# An antibody against a thyroglobulin type-1 domain

An arginine sits in a loop of our target, just where the heavy and light chains of an antibody Fv meet, and both chains touch it. The target is a thyroglobulin type-1 domain-containing protein from an unclassified Panagrolaimus. Every complex here is a model, and every binding outcome is a prediction rather than a measurement.

The target: MLSKSSFSECLRARQLALIREESYIPECRATGTFQPMQCDRYNGSCFCVDELTGIPFSGTASGPGSPLPLCGLKSLFTCEKLPSKIFCEVDGTIAQKTERWYRRGDHCAMYLHDYCAQQSHIPPIPLRTKSDCQRFCLPPTR

The starting design: VH: EVQLQESGPGLVKPGGSLSLSCAASGFDFELTLMSWVRQTPERGLEWVAYIYGNNKTHYAPSTVKGRFTVSRDNAKNTLYLQMNSLTSEDTAVYYCAADPYDGAYVFAYWGQGTLVTVSS VL: DIQMTQSPASLSASVGDRVTITCRASENVYHFLAWYQQKPGKSPKLLVYNGNNLAEGVPSRFSGSGSGTDFSLTISSLQPEDFATYYCQHARVRPQTFGSGTKLEIK

Predicted structure:
Amino acid sequence: MLSKSSFSECLRARQLALIREESYIPECRATGTFQPMQCDRYNGSCFCVDELTGIPFSGTASGPGSPLPLCGLKSLFTCEKLPSKIFCEVDGTIAQKTERWYRRGDHCAMYLHDYCAQQSHIPPIPLRTKSDCQRFCLPPTR
Amino acid sequence: EVQLQESGPGLVKPGGSLSLSCAASGFDFELTLMSWVRQTPERGLEWVAYIYGNNKTHYAPSTVKGRFTVSRDNAKNTLYLQMNSLTSEDTAVYYCAADPYDGAYVFAYWGQGTLVTVSS
Amino acid sequence: DIQMTQSPASLSASVGDRVTITCRASENVYHFLAWYQQKPGKSPKLLVYNGNNLAEGVPSRFSGSGSGTDFSLTISSLQPEDFATYYCQHARVRPQTFGSGTKLEIK
């Protein structure tokens, strides 16, 4: 049987943040996992995190006065390659190519995503780094 | 189950001293910020002090003058408040409080409170 | 220090009523506001933290709203056990301070 005491990563991160008087103090569940939405006390911005690791999902930050981010895992990020597009729907400009990552089998692969700045916060959000894809889309390495 | 219980009530004359304790259970005490809050009918709820698991401390400005000392014993899961040079304005119900999981610098769990009376 | 101003100071209502209590901070506290319920002879109980997050075990008839300086606690359908005093508290910076309370009484 697994001991639940090994799931105290959030509580230790929380204690360190409190001791250091950081502006961001992790919010935890009683199980020791991270709450999906986290907020920075300095400016009141909020962002989504991996519930197991506490690592922020890039591009989820919502500034003060903006609606809070929706941090449902399946409705926020995609591990799939997003469809191509030529034009941005909001302003009709040509979408720009940028590197994004998706899960292909048991590893992450890069692709050129058609990026539109005014739509970049609308889920599903593609993963911006290989590291985020490996953490979010793949099981933990041994 | 989180449980906090303060020591019993105290009566002390002005200028006197009193030591409070709070027994804690049901959470990882060493990882948790522990706090003292007091309450009077006239002034309501006031944060008094808090202490981190590594014994770093902060005090409300009224206690900055060295009258109060918060401490903890992580081996005994016990929080303490030493109060010296007491005045009638220190008469209050004193609560220990814990913030183990969420809502930084909120008071998620409370003891039942203990009355401290400072009068001649 | 950030001052917390609650209104009203007291309020009479009937079971089943919708009740709203307000709290204003003297400075921006973003979402970092908590609400507590206290019954006579009892310690406070956390109801809401971070503006709108319900604490564990709190009935869904309670809701918090607001950000910045203006906050509200709403009870959608008042129950007999809800007659108590309610306090707000900011959690942004030291010293964390409380409002003076709103006493909710049965009409």

Numbering runs sequentially along each chain. Binder residues are labelled heavy or light, and unlabelled residues belong to the target.

Our arginine is R41. The site also includes a helix bearing R14, Q15, L18 and I19, and the loop glutamates E21 and E27. Each trial mutates the working design, the best so far, and is compared with it.

## Aromatic residues of heavy CDR-H3 and light CDR-L1

Trial 1 pairs heavy Y101N with light Y30D. Heavy Y101 rests against L11 and A30 while its backbone hydrogen-bonds to R14 and C28; light Y30 lies on N43, G44 and P64. The binder's predicted grip is loosened, and the model settles on no reliable pose. Replacing broad rings with small polar groups probably costs packing, though either mutation could be responsible.

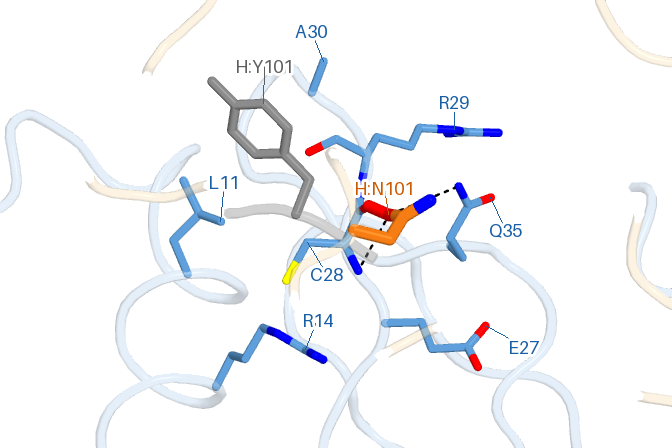
Heavy Y101N near L11, R14, C28 and A30, with the old side chain gray, the new one orange and target residues blue. These views use one predicted model apiece and draw its polar contacts as dashes; some don't hold up in repeat predictions, and the text doesn't count them.

Trial 2 combines heavy Y101F, at the same tyrosine, with light F32K, whose phenylalanine covers C39, D40 and R41. Predicted binding trails that of the working design, again without a dependable pose. Lysine removes a ring and may bring positive charge near R41, making it the likelier culprit, but the lost hydroxyl could also matter.

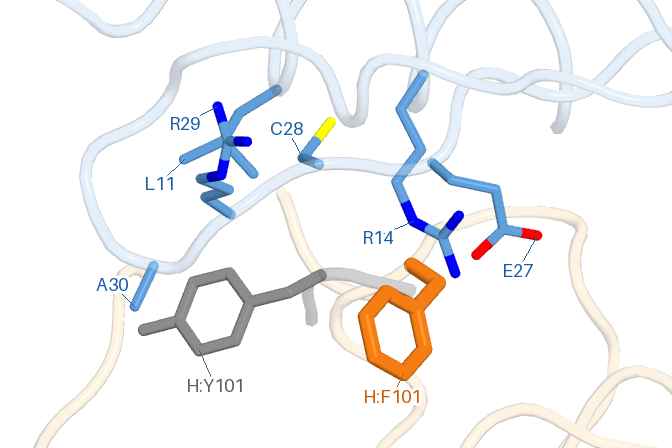
Heavy Y101F, laid onto the earlier pose, near L11, R14, C28 and A30.

In trial 3 we examine heavy Y105S alone, at a tyrosine that touches L18 and R41. Modelled binding is diminished, and the placement becomes uncertain. Serine is presumably too short to cover that leucine.

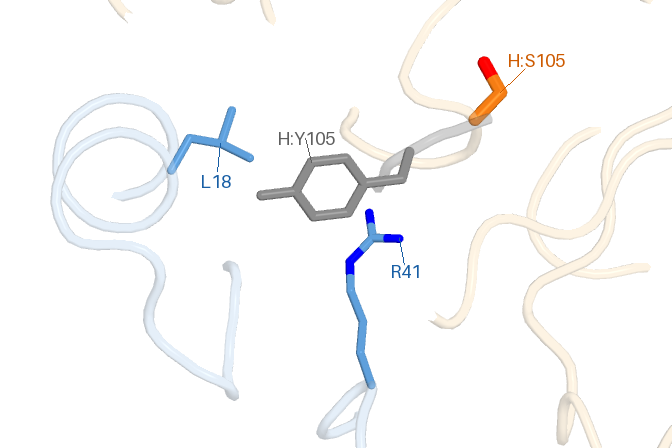
Heavy Y105S with L18 and R41.

## The helix and the glutamates

Trial 4 alters the binder by heavy E30M/Y52S. Heavy E30 hydrogen-bonds through its backbone to Q15, and heavy Y52 leans on L18 and I19. The computed hold weakens, with no trustworthy pose. Uncovering the helix's hydrophobic face is a plausible cause, although we cannot separate the two mutations.

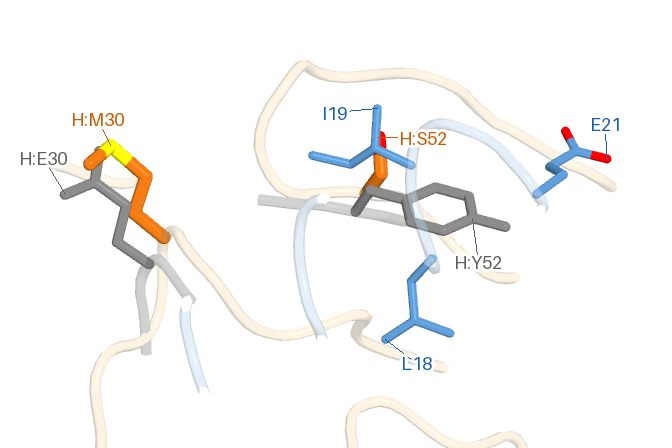
Heavy Y52S and E30M, laid onto the earlier pose, with L18, I19 and E21.

Trial 5 is heavy H58K/G103W. The histidine hydrogen-bonds to E21, while the glycine only grazes R14 and E27. The variant is predicted to fall behind the working design, and its position on the target is unresolved. Tryptophan may crowd a narrow space, or lysine may miss the histidine's geometry.

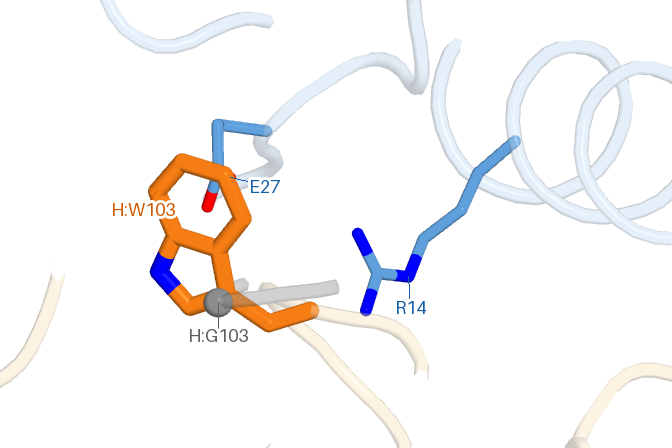
Heavy G103W, laid onto the earlier pose, beside R14 and E27.

Trial 6 examines heavy G103S with light Y30F, returning to that glycine and to the tyrosine on N43, G44 and P64. Predicted binding is enhanced, and this becomes the working design.

Heavy S103 hydrogen-bonds to E27 and R41, and through its backbone to R14, while light F30 keeps the tyrosine's packing. Elsewhere, heavy D102 gains a hydrogen bond to Q35, and light R92 bonds to the backbone of R41 and Y42. Heavy D99 loses its salt bridge to R14, and packing lapses between heavy L31 and Q15 and between heavy D102 and E27. A small hydroxyl seems well suited to these charged neighbours, but the credit belongs to the pair.

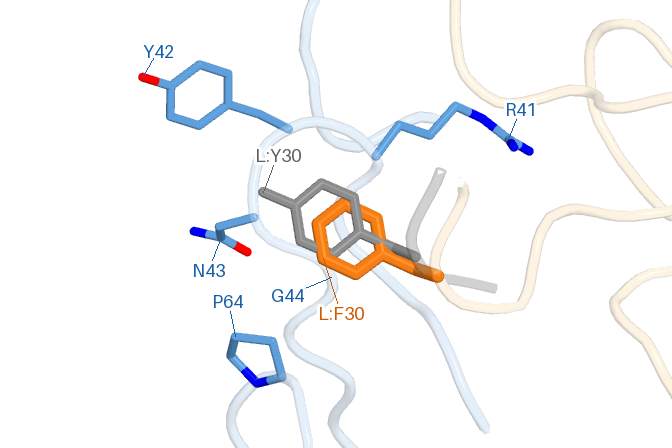
Light Y30F with Y42, N43, G44 and P64.

## The light-chain surface and the helix edge

Trial 7 alters the binder by light H31R, at a histidine now resting on C39. The expected grip tightens, and we carry the arginine forward. It lies against L68 and makes no salt bridge, so the gain may come from the reach of its long hydrocarbon stem.

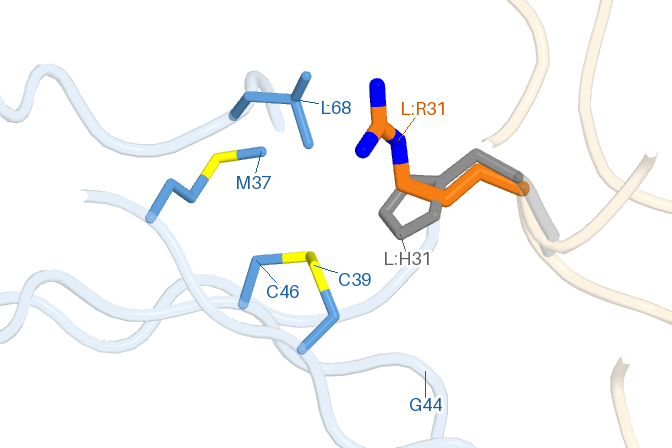
Light H31R among M37, C39, C46 and L68.

Trial 8 is heavy Y105I, where the tyrosine still covers L18. Predicted binding falls far below that of the working design, and no convincing pose emerges. Since serine also fares poorly here, hydrophobicity alone seems insufficient: the position probably needs the length and flat face of a ring.

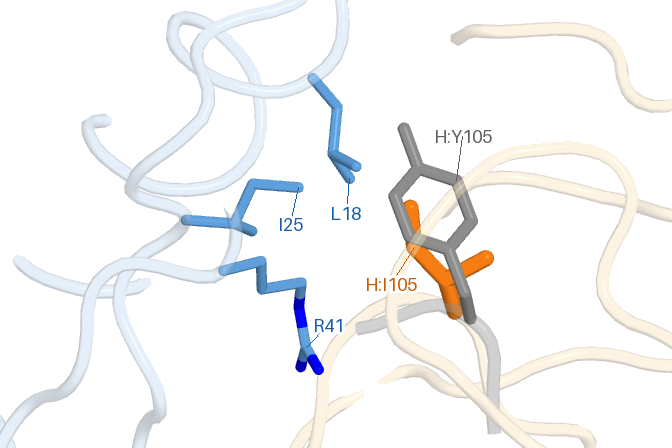
Heavy Y105I with L18, I25 and R41.

In trial 9 we examine heavy E30D, at the residue whose backbone bonds to Q15. Modelled binding is essentially unaffected, so the working design stands. Aspartate only brushes Q15, which suggests that this bond contributes little.

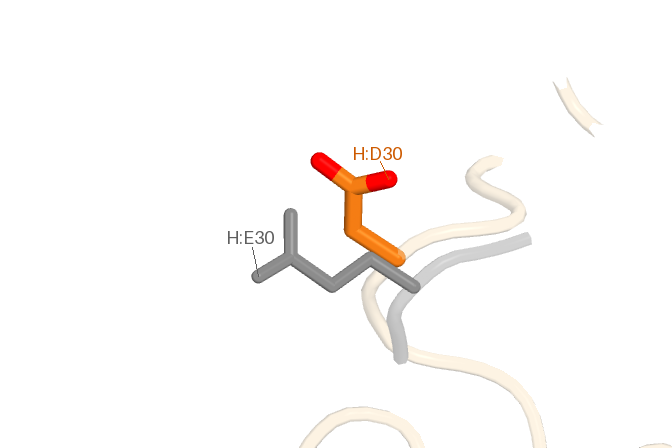
Heavy E30D, with no target residue close enough to draw.

Trial 10 alters the binder by light F32L, at the ring spanning C39, D40 and R41. The predicted grip is greatly loosened, and the model cannot place the binder with confidence. Leucine is hydrophobic but smaller and not flat, so the ring's shape probably matters. That would also fit the lysine result in trial 2.

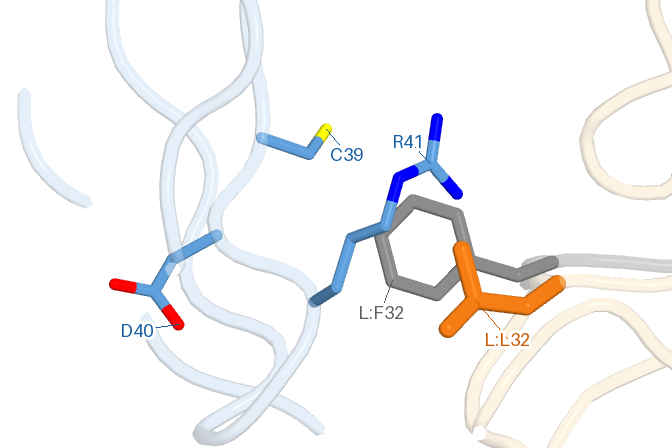
Light F32L, laid onto the earlier pose, with C39, D40 and R41.

## Around R14 and along the rim

Trial 11 is heavy D99N. The aspartate has a backbone hydrogen bond to R14, but has lacked its salt bridge since trial 6. Predicted binding surpasses that of the working design, and we keep the mutation.

Asparagine preserves the backbone bond. Heavy A104 now packs against L18, and heavy S103 against E27, though the serine gives up its bond to R14 and heavy D102 comes close to the like-charged E27. Perhaps a neutral amide is easier to bury than an unpaired carboxylate; the contacts alone do not settle it.

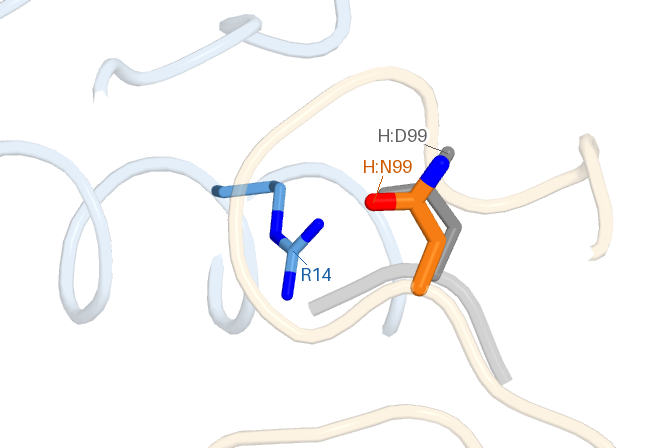
Heavy D99N beside R14.

Trial 12 examines heavy E30D on this new background, where the glutamate's backbone still bonds to Q15. Computed binding is about the same, and glutamate stays. This time aspartate retains the bond, as a backbone contact allows. Side-chain length seems to matter little here.

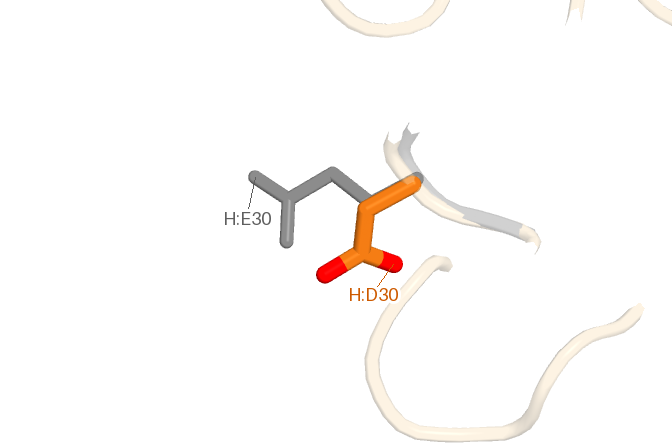
Heavy E30D, with no target residue within drawing distance.

Trial 13 alters the binder by heavy D28P, at a residue with no lasting target contact. The predicted grip stays much as it was, and proline is not adopted. It just skims L11. Heavy H58 gains a bond to E21, and heavy A104 gains contacts with I25 and R41. Heavy E30 and S103 lose their bonds to Q15 and E27, respectively, while heavy D102 moves away from E27. These shifts may simply cancel.

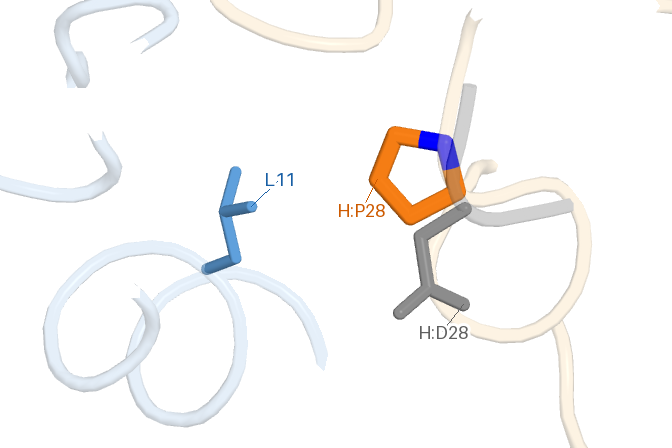
Heavy D28P near L11.

Trial 14 is light V93Q, at a valine that makes no steady contact with the target. Predicted binding resembles that of the working design, which we retain. Glutamine finds no lasting partner either, probably explaining the indifference.

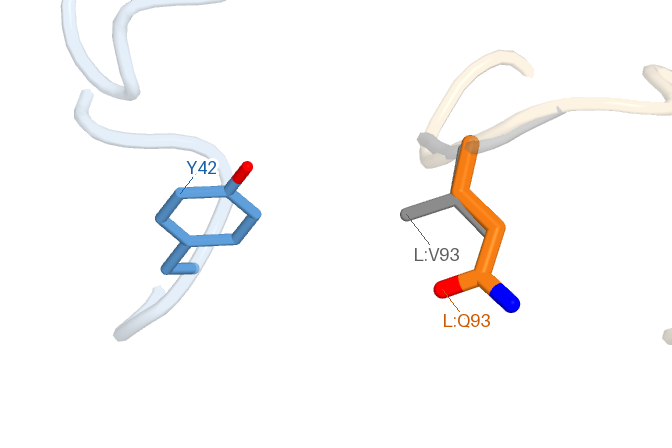
Light V93Q near Y42.

## The whole interface

The best design comes from trial 11 and carries heavy D99N/G103S and light Y30F/H31R. It is predicted to bind far better than the start, with moderate confidence in the modelled interface.

Its sequence: VH: EVQLQESGPGLVKPGGSLSLSCAASGFDFELTLMSWVRQTPERGLEWVAYIYGNNKTHYAPSTVKGRFTVSRDNAKNTLYLQMNSLTSEDTAVYYCAANPYDSAYVFAYWGQGTLVTVSS VL: DIQMTQSPASLSASVGDRVTITCRASENVFRFLAWYQQKPGKSPKLLVYNGNNLAEGVPSRFSGSGSGTDFSLTISSLQPEDFATYYCQHARVRPQTFGSGTKLEIK

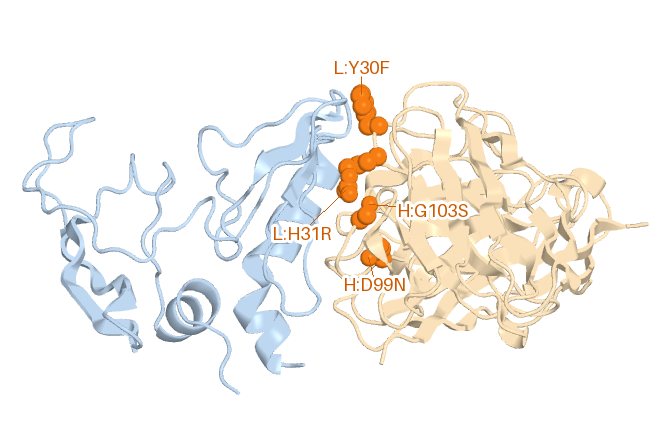
The final complex, with the target pale blue, the binder pale orange and side chains that differ from the start as orange spheres.

So what does this target want? The predictions most clearly favor aromatic rings at heavy 105, against L18, and at light 32, across C39, D40 and R41. They also support keeping heavy Y52, heavy Y101 and a ring at light 30, although those positions change only in paired mutations.

Around R14 and E27, they favor neutral, polar side chains: asparagine at heavy 99 and, with phenylalanine at light 30 sharing the credit, serine at heavy 103. At light 31 they favor a long arginine reaching L68. Heavy K56 and light R94 supply positive partners for E21, and light A91 and R92 hydrogen-bond to R41, though none of these is tested.

The rim positions heavy 28, heavy 30 and light 93 offer little with the single mutations tried. Bulk at heavy 103 is suspect. Above all, the predictions argue against trading the central rings for smaller side chains, even hydrophobic ones.